# Fitting a helical minibinder to an actinomycete calcium-binding protein

This site poses a problem of mixed chemistry: a binder has to cover aromatic and aliphatic side chains while accommodating the charged and polar groups around them. The target is a calcium-binding protein from Actinomycetes, and the binder is a 63-residue miniprotein with two helices. Every structure and effect described here is computed from a model of the interface, not measured.

Target sequence: MASAVKNQKFAVLFTWFDQDQDGQLSEDDMRTTAKVFAQVARDEDHSNIGAIHSAFEQWWQLLLQHADTDGDGQISRTEFITTMEASVTSPEHFESAVMAIADAVMNAADTDTDGVLSRDEYIRMYETLGVAPEHSGPAFTRLDLDGNGVISHDEFRAAIVDFYLSNNPDAPGNYLLGPIGHPA

Starting binder: SLSPERRRELEELAEEIQERIEEVREEAANEDDEEERERYRMAAVKLRFSKFNVDIVLAADDQ

Computed backbone of the complex, before any changes:
Amino acid sequence: MASAVKNQKFAVLFTWFDQDQDGQLSEDDMRTTAKVFAQVARDEDHSNIGAIHSAFEQWWQLLLQHADTDGDGQISRTEFITTMEASVTSPEHFESAVMAIADAVMNAADTDTDGVLSRDEYIRMYETLGVAPEHSGPAFTRLDLDGNGVISHDEFRAAIVDFYLSNNPDAPGNYLLGPIGHPA
Amino acid sequence: SLSPERRRELEELAEEIQERIEEVREEAANEDDEEERERYRMAAVKLRFSKFNVDIVLAADDQ
Repeated sequence: MASAVKNQKFAVLFTWFDQDQDGQLSEDDMRTTAKVFAQVARDEDHSNIGAIHSAFEQWWQLLLQHADTDGDGQISRTEFITTMEASVTSPEHFESAVMAIADAVMNAADTDTDGVLSRDEYIRMYETLGVAPEHSGPAFTRLDLDGNGVISHDEFRAAIVDFYLSNNPDAPGNYLLGPIGHPA
Repeated sequence: SLSPERRRELEELAEEIQERIEEVREEAANEDDEEERERYRMAAVKLRFSKFNVDIVLAADDQ
């Protein structure tokens, strides 16, 4: 049984995907989300664009396989949380579902392919996703645990693990996507 | 954990973003052009992503 912190994170994630706020996730919700994330890749970066779409499709199919009990192609809030806890974040599926998305987005954002994200690359990635630089800059600083001015692929994956699997309310990965503080 | 002042700032930001989400949803509902409706849908995904970031921090602070 997942703790209250992890359940709250999955509930917030569901609300993010539920574009109509009707309590159901659909394939159209997933396709639109994938299109937004694919904008992290340059227009001519067909390999990374394809990888992002494929990763979201793979995740969606896993959800349908384990959560869509009446076969209507829709996933309720309760079904989503249960499936995320029991199946998607299990050791069997975590790499092919959750990490595949994270890896594809990071690969798209790492335009010089050096296996790290600079502060500017991190900020640009999140700005494309709708997060202003005044929020993602502090998040970068919190995730750069050894203070070397970049976030490695391993550090980013570790933050994803914290986000999905940690019940520690103070885990550094809880700030993976950054606090959004709007200056007055 | 968040200072009380910082928490209030994030709560206000979350409310502001939610108002923007509702505005975009209304514009999409009133839009007859399919390309413009899709543009609004993608803008809403970005706004929801921004709110998600705030909501995660607030949820973690609640413990």

The binder's second helix makes most of the initial contacts, with F49 and F52 both lying against the target's W16. Each step is compared with the current lead, initially the starting design.

## Step 1: R6→L/K46→H

This pair gives a large predicted loss. In the lead, binder R6 only grazes the target, whereas K46 lies against target V36, L129 and G130 and hydrogen-bonds to Q39. Histidine may lack the reach to do both jobs, but the variant has no reliable pose to inspect.

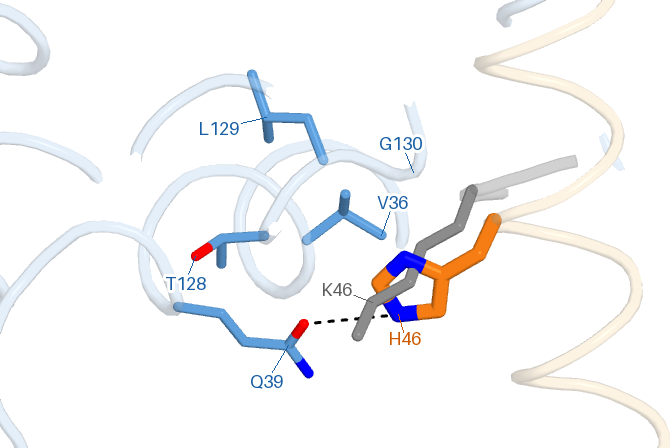
K46→H beside target V36, Q39 and L129, with the old side chain gray, the new one orange and target residues blue. In every panel, a dashed line is a polar contact in that particular model; the discussion ignores those that don't recur across predictions.

## Step 2: E22→I/F49→M

The predicted effect is neutral. Binder F49 touches target W16, F37, Y126, L129 and V131, and methionine keeps only W16 and L129. On the first helix, position 22 gives up a marginal contact. A flexible hydrophobe apparently suffices at 49, despite covering less.

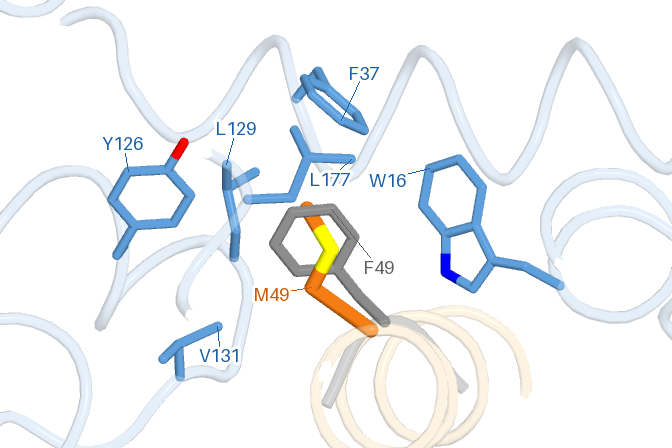
F49→M among target W16, F37, Y126, L129 and V131.

## Step 3: K46→E/V57→I

These substitutions are predicted to be strongly deleterious, and no dependable pose emerges. Glutamate shortens binder position 46 and reverses its charge, while isoleucine adds bulk where V57 meets target Y175. Either could contribute, though both large losses so far involve K46.

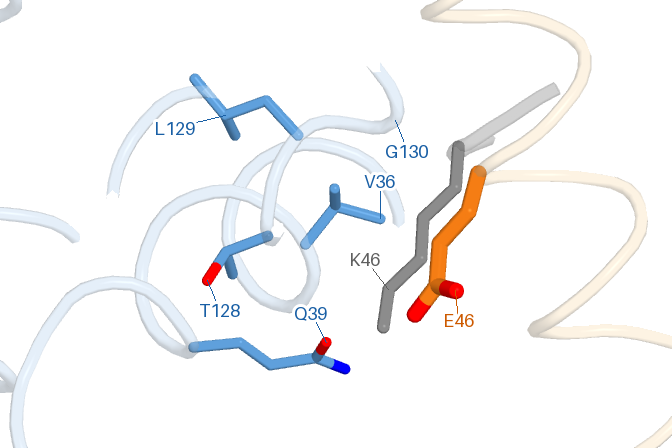
K46→E near target V36, Q39 and L129.

## Step 4: K46→G/N53→Q

The result is a predicted loss, with the binder's placement uncertain. Glycine removes the side chain at 46 and generally destabilizes helices. Glutamine lengthens binder N53, which had rested on target L177 and hydrogen-bonded to the G178 backbone.

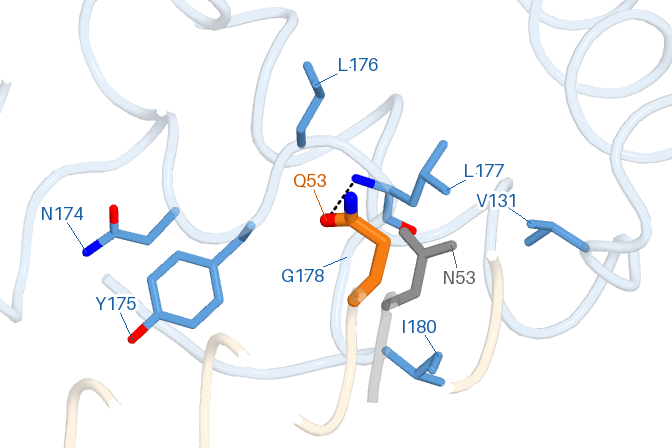
N53→Q near target L177 and G178.

## Step 5: R25→E/K46→G

This combination is also predicted to be deleterious and yields no trustworthy pose. Binder R25, on the first helix, had hydrogen-bonded to target Q21 and the D20 backbone, and glutamate cannot donate those bonds. K46→G is the substitution shared with the previous step.

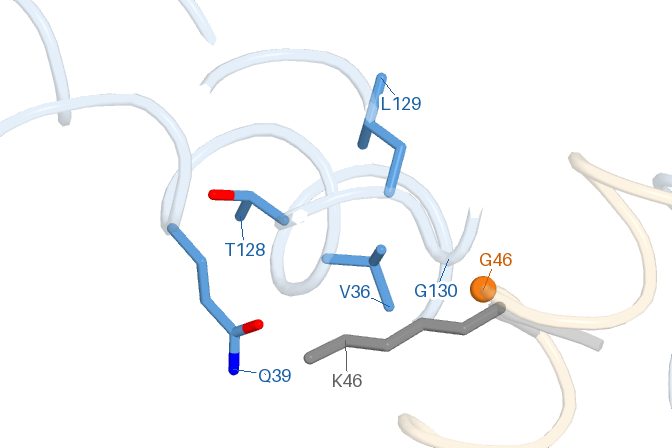
K46→G beside target V36, Q39, L129 and G130.

## Step 6: R6→S/V54→A

Shrinking these two residues is predicted to be neutral. Binder R6 loses its glancing approach to target P179, I180 and G181, and position 54 loses its packing on I180. Neither contact with this loop seems essential.

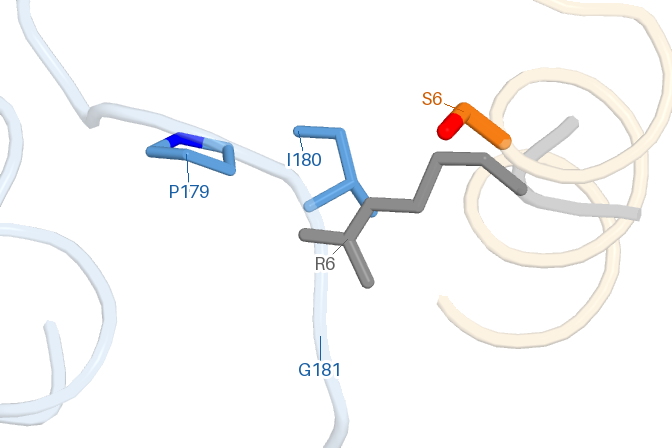
R6→S near target P179, I180 and G181.

## Step 7: R25→E/N53→Q

Together these produce no predicted change. Binder E25 forfeits the arginine's hydrogen bonds, and Q53 trades the bond to target G178 for packing on V131 while keeping L177. Since both are tolerated here, K46→G is the likely cause of the losses in steps 4 and 5.

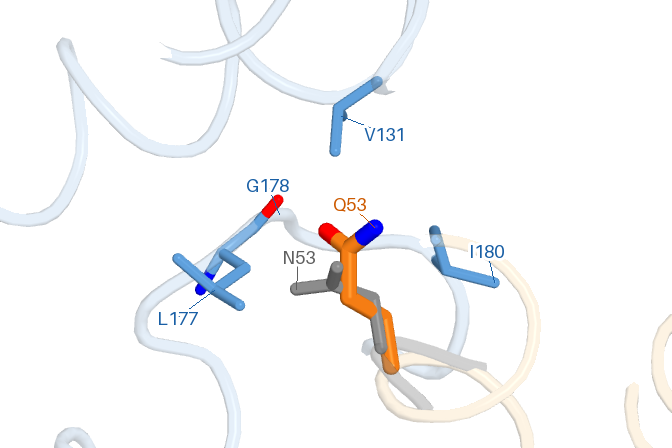
N53→Q against target V131 and L177.

## Step 8: K46→R/V54→I

This pair is predicted to be beneficial and becomes the current lead. Binder R46 keeps the lysine's packing on target V36, L129 and G130 and its bond to Q39, while I54 has no persistent contact. Arginine preserves length and charge, and its guanidinium may fit better, but the contacts neither explain the gain nor assign it to one substitution.

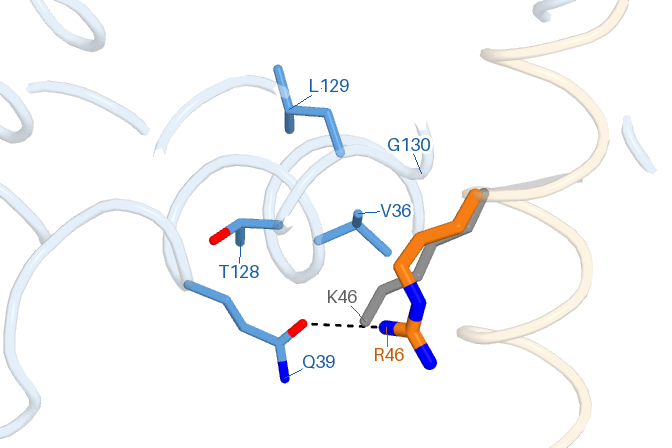
K46→R beside target V36, Q39, L129 and G130.

## Step 9: R46→G/I56→A

A large predicted loss follows, and the pose becomes unreliable. Besides stripping binder position 46, this step truncates I56, which packs against target K9, V12 and F163. Two separate patches of the target probably lose their cover.

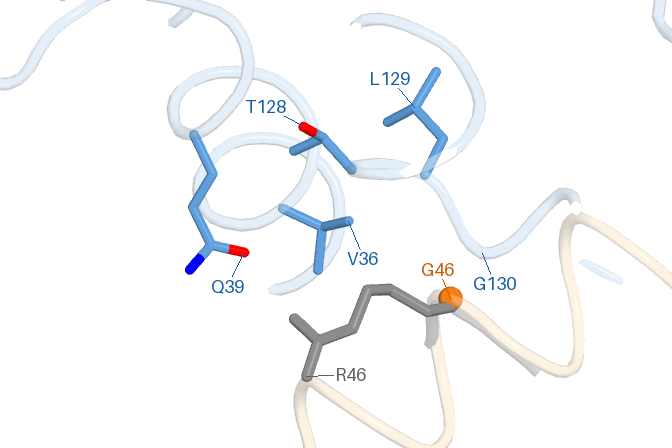
R46→G near target V36, Q39, L129 and G130.

## Step 10: E38→K/Q63→Y

The pair is predicted to be deleterious. Binder E38 had formed a salt bridge with target K35, which a second lysine cannot do. At the binder's C terminus, tyrosine extends the contact from target V5 to A4, Q8 and P169. The lost bridge and possible charge repulsion may outweigh that extra surface.

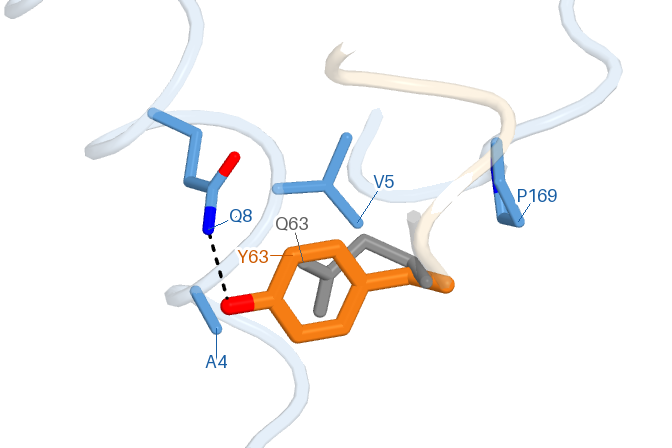
Q63→Y among target A4, V5, Q8 and P169.

## Step 11: R6→I/L10→F/D55→M

These three are predicted to be neutral. Binder position 6 loses the hydrogen bond it makes in this lead to the target's I180 backbone. F10 still rests on target I180, and M55 on V12, so the added hydrophobic bulk finds no new partners.

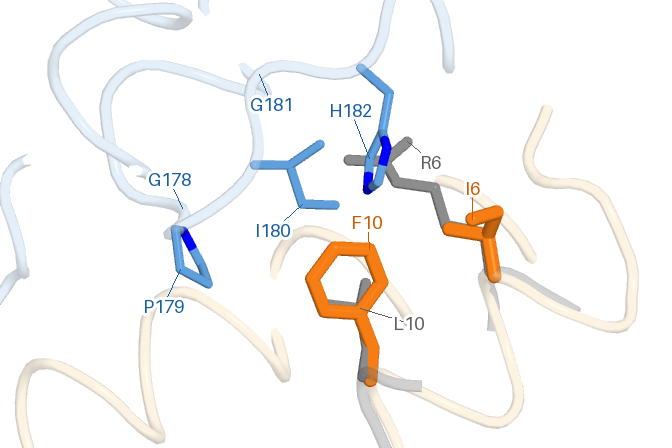
R6→I/L10→F along the target loop from G178 to H182.

## Step 12: R6→K/F52→N

Here the predicted loss is large, with no credible pose. Binder F52 had packed on target V12, L13 and W16, a nonpolar surface poorly suited to a small amide. Position 6 has already accepted serine and isoleucine, so F52→N is the likelier cause.

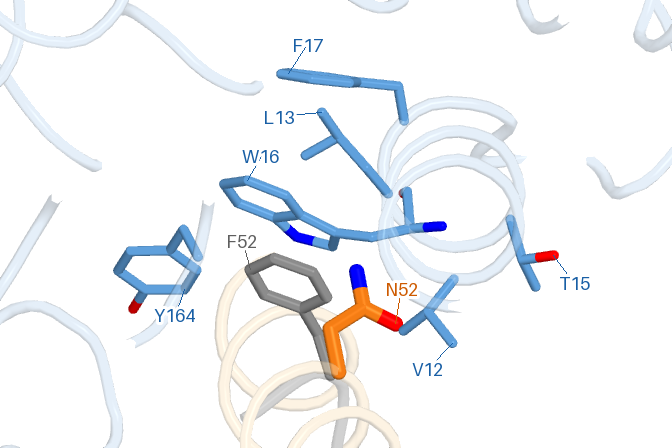
F52→N near target V12, L13 and W16, with the variant laid onto the earlier design's pose.

## Step 13: M42→L/F52→L

The two leucines are predicted to be neutral, although the binder shifts. Its L52 keeps target V12 and W16 and exchanges L13 for T15, while L42 keeps target K35 and Q39 but loses V36. Set beside the asparagine result, this suggests that position 52 needs hydrophobic bulk more than an aromatic ring.

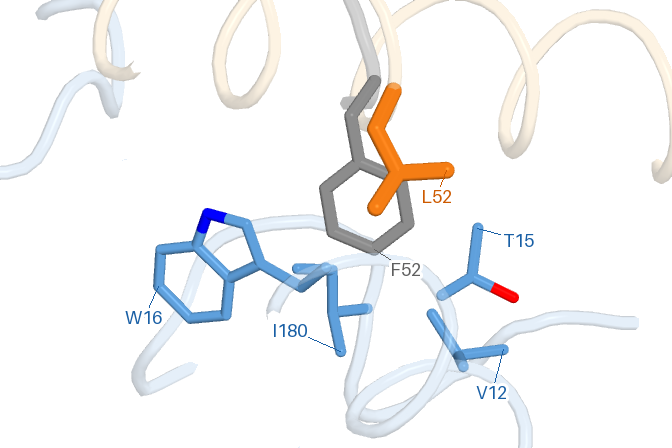
F52→L near target V12, T15 and W16, with the old binder laid onto the new pose.

## Step 14: L10→I/N53→P/D55→Q

The net predicted effect is neutral. Binder I10 lets go of target I180, P53 only brushes L177, and Q55 adds a hydrogen bond to T15 while staying on V12. Proline usually strains a helix, so new polar contacts here and elsewhere may be offsetting a cost.

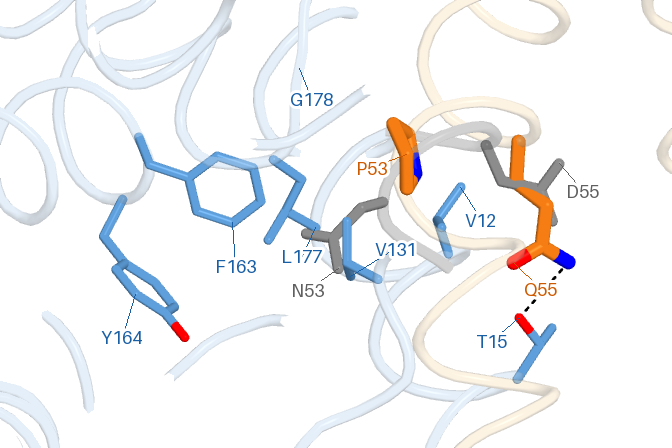
N53→P/D55→Q near target V12, T15, L177 and G178.

## Step 15: L10→F/M42→Q

Neither a gain nor a loss is predicted. Binder F10 again sits on target I180. Binder Q42 keeps target V36, loses K35 and hydrogen-bonds to Q39 where methionine had packed. This partly polar patch appears to accept either chemistry.

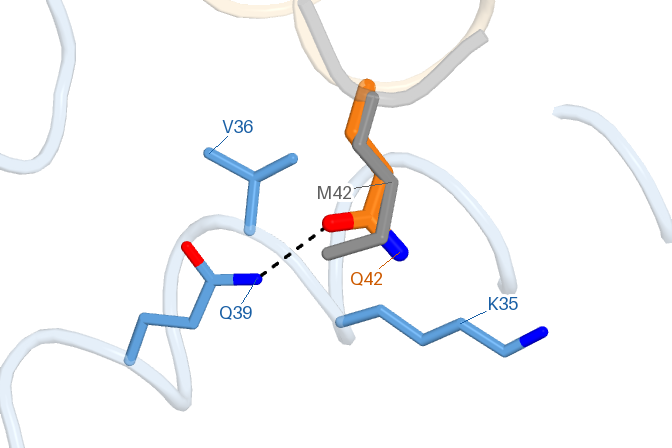
M42→Q beside target K35, V36 and Q39.

## Step 16: E34→P/A59→L

This step brings a large predicted gain and becomes the current lead. Binder A59 hardly reached target Q8, whereas leucine packs on both Q8 and K9, plausibly against their aliphatic stems. Binder position 34 makes no lasting contact before or after, but proline near the start of the second helix could help set its geometry. Nearby, binder E38 gains a hydrogen bond to target T32. The two substitutions' shares cannot be separated.

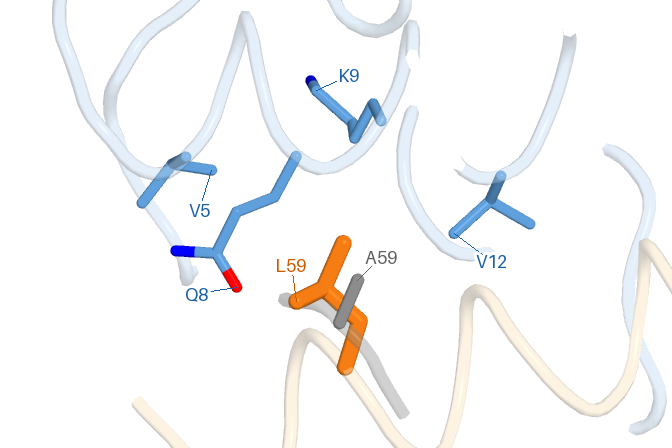
A59→L against target Q8 and K9.

## Step 17: D32→T/E38→L/A44→G

The trio is predicted to be beneficial and is carried forward. Binder L38 retains packing on target K35 but gives up both the salt bridge and the bond to target T32. Binder positions 32 and 44 have no stable target contact, and the contacts do not account for the gain. The bridge is evidently dispensable here, so the loss in step 10 may reflect repulsion or the terminal tyrosine instead.

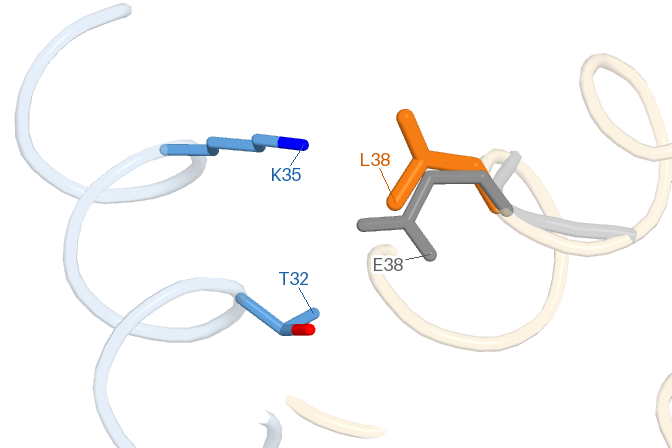
E38→L near target T32 and K35.

## Step 18: R46→H/I56→V

These substitutions are predicted to be strongly deleterious. Binder H46 still packs on target V36, L129 and G130, but hydrogen-bonds to the T128 backbone instead of Q39. Binder V56 keeps target F163 and loses K9, V12 and N174. Shorter side chains seem to cost reach at both positions, though either may dominate.

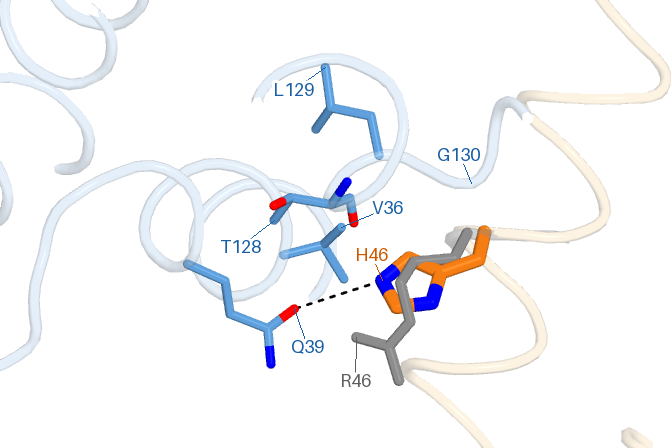
R46→H among target V36, Q39, T128, L129 and G130.

## The resulting design

The best design comes from step 17 and carries D32→T/E34→P/E38→L/A44→G/K46→R/I54 in place of V54, together with A59→L. It shows a large predicted gain over the start, and its modelled interface is confident.

Final binder: SLSPERRRELEELAEEIQERIEEVREEAANETDPEERLRYRMAGVRLRFSKFNIDIVLLADDQ

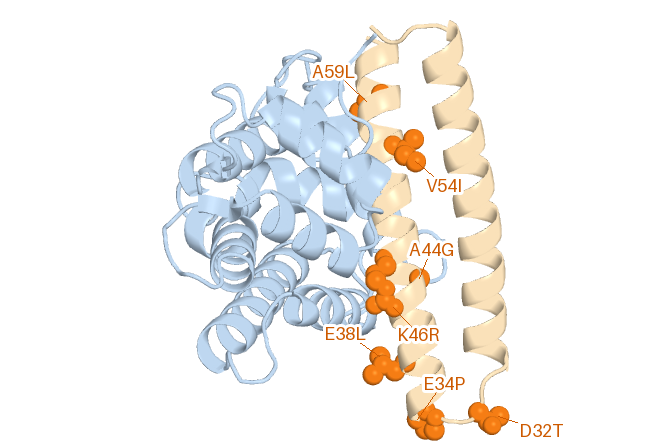
The final complex, with the target pale blue, the binder pale orange and side chains that differ from the start as orange spheres.

## What this target wants from a binder

The predictions favor a helix with a long, basic side chain at binder position 46, lying across target V36, L129 and G130 and reaching Q39. The best design uses arginine. Every variant with glycine, histidine or glutamate there shows a predicted loss, always alongside a second substitution.

They also favor hydrophobes around target W16 and V12: phenylalanine or methionine at binder position 49, phenylalanine or leucine at 52, and isoleucine at 56. Asparagine at 52 and smaller residues at 56 are best avoided, although neither is tested alone. Leucine at 59, covering target Q8 and K9, accompanies the largest predicted gain together with proline at 34.

Opposite target K35, binder position 38 can be glutamate or leucine, while lysine is suspect. Binder positions 6, 10, 25, 42, 53, 54 and 55 are more permissive, and extra hydrophobic bulk at 10 or 55 brings no predicted benefit.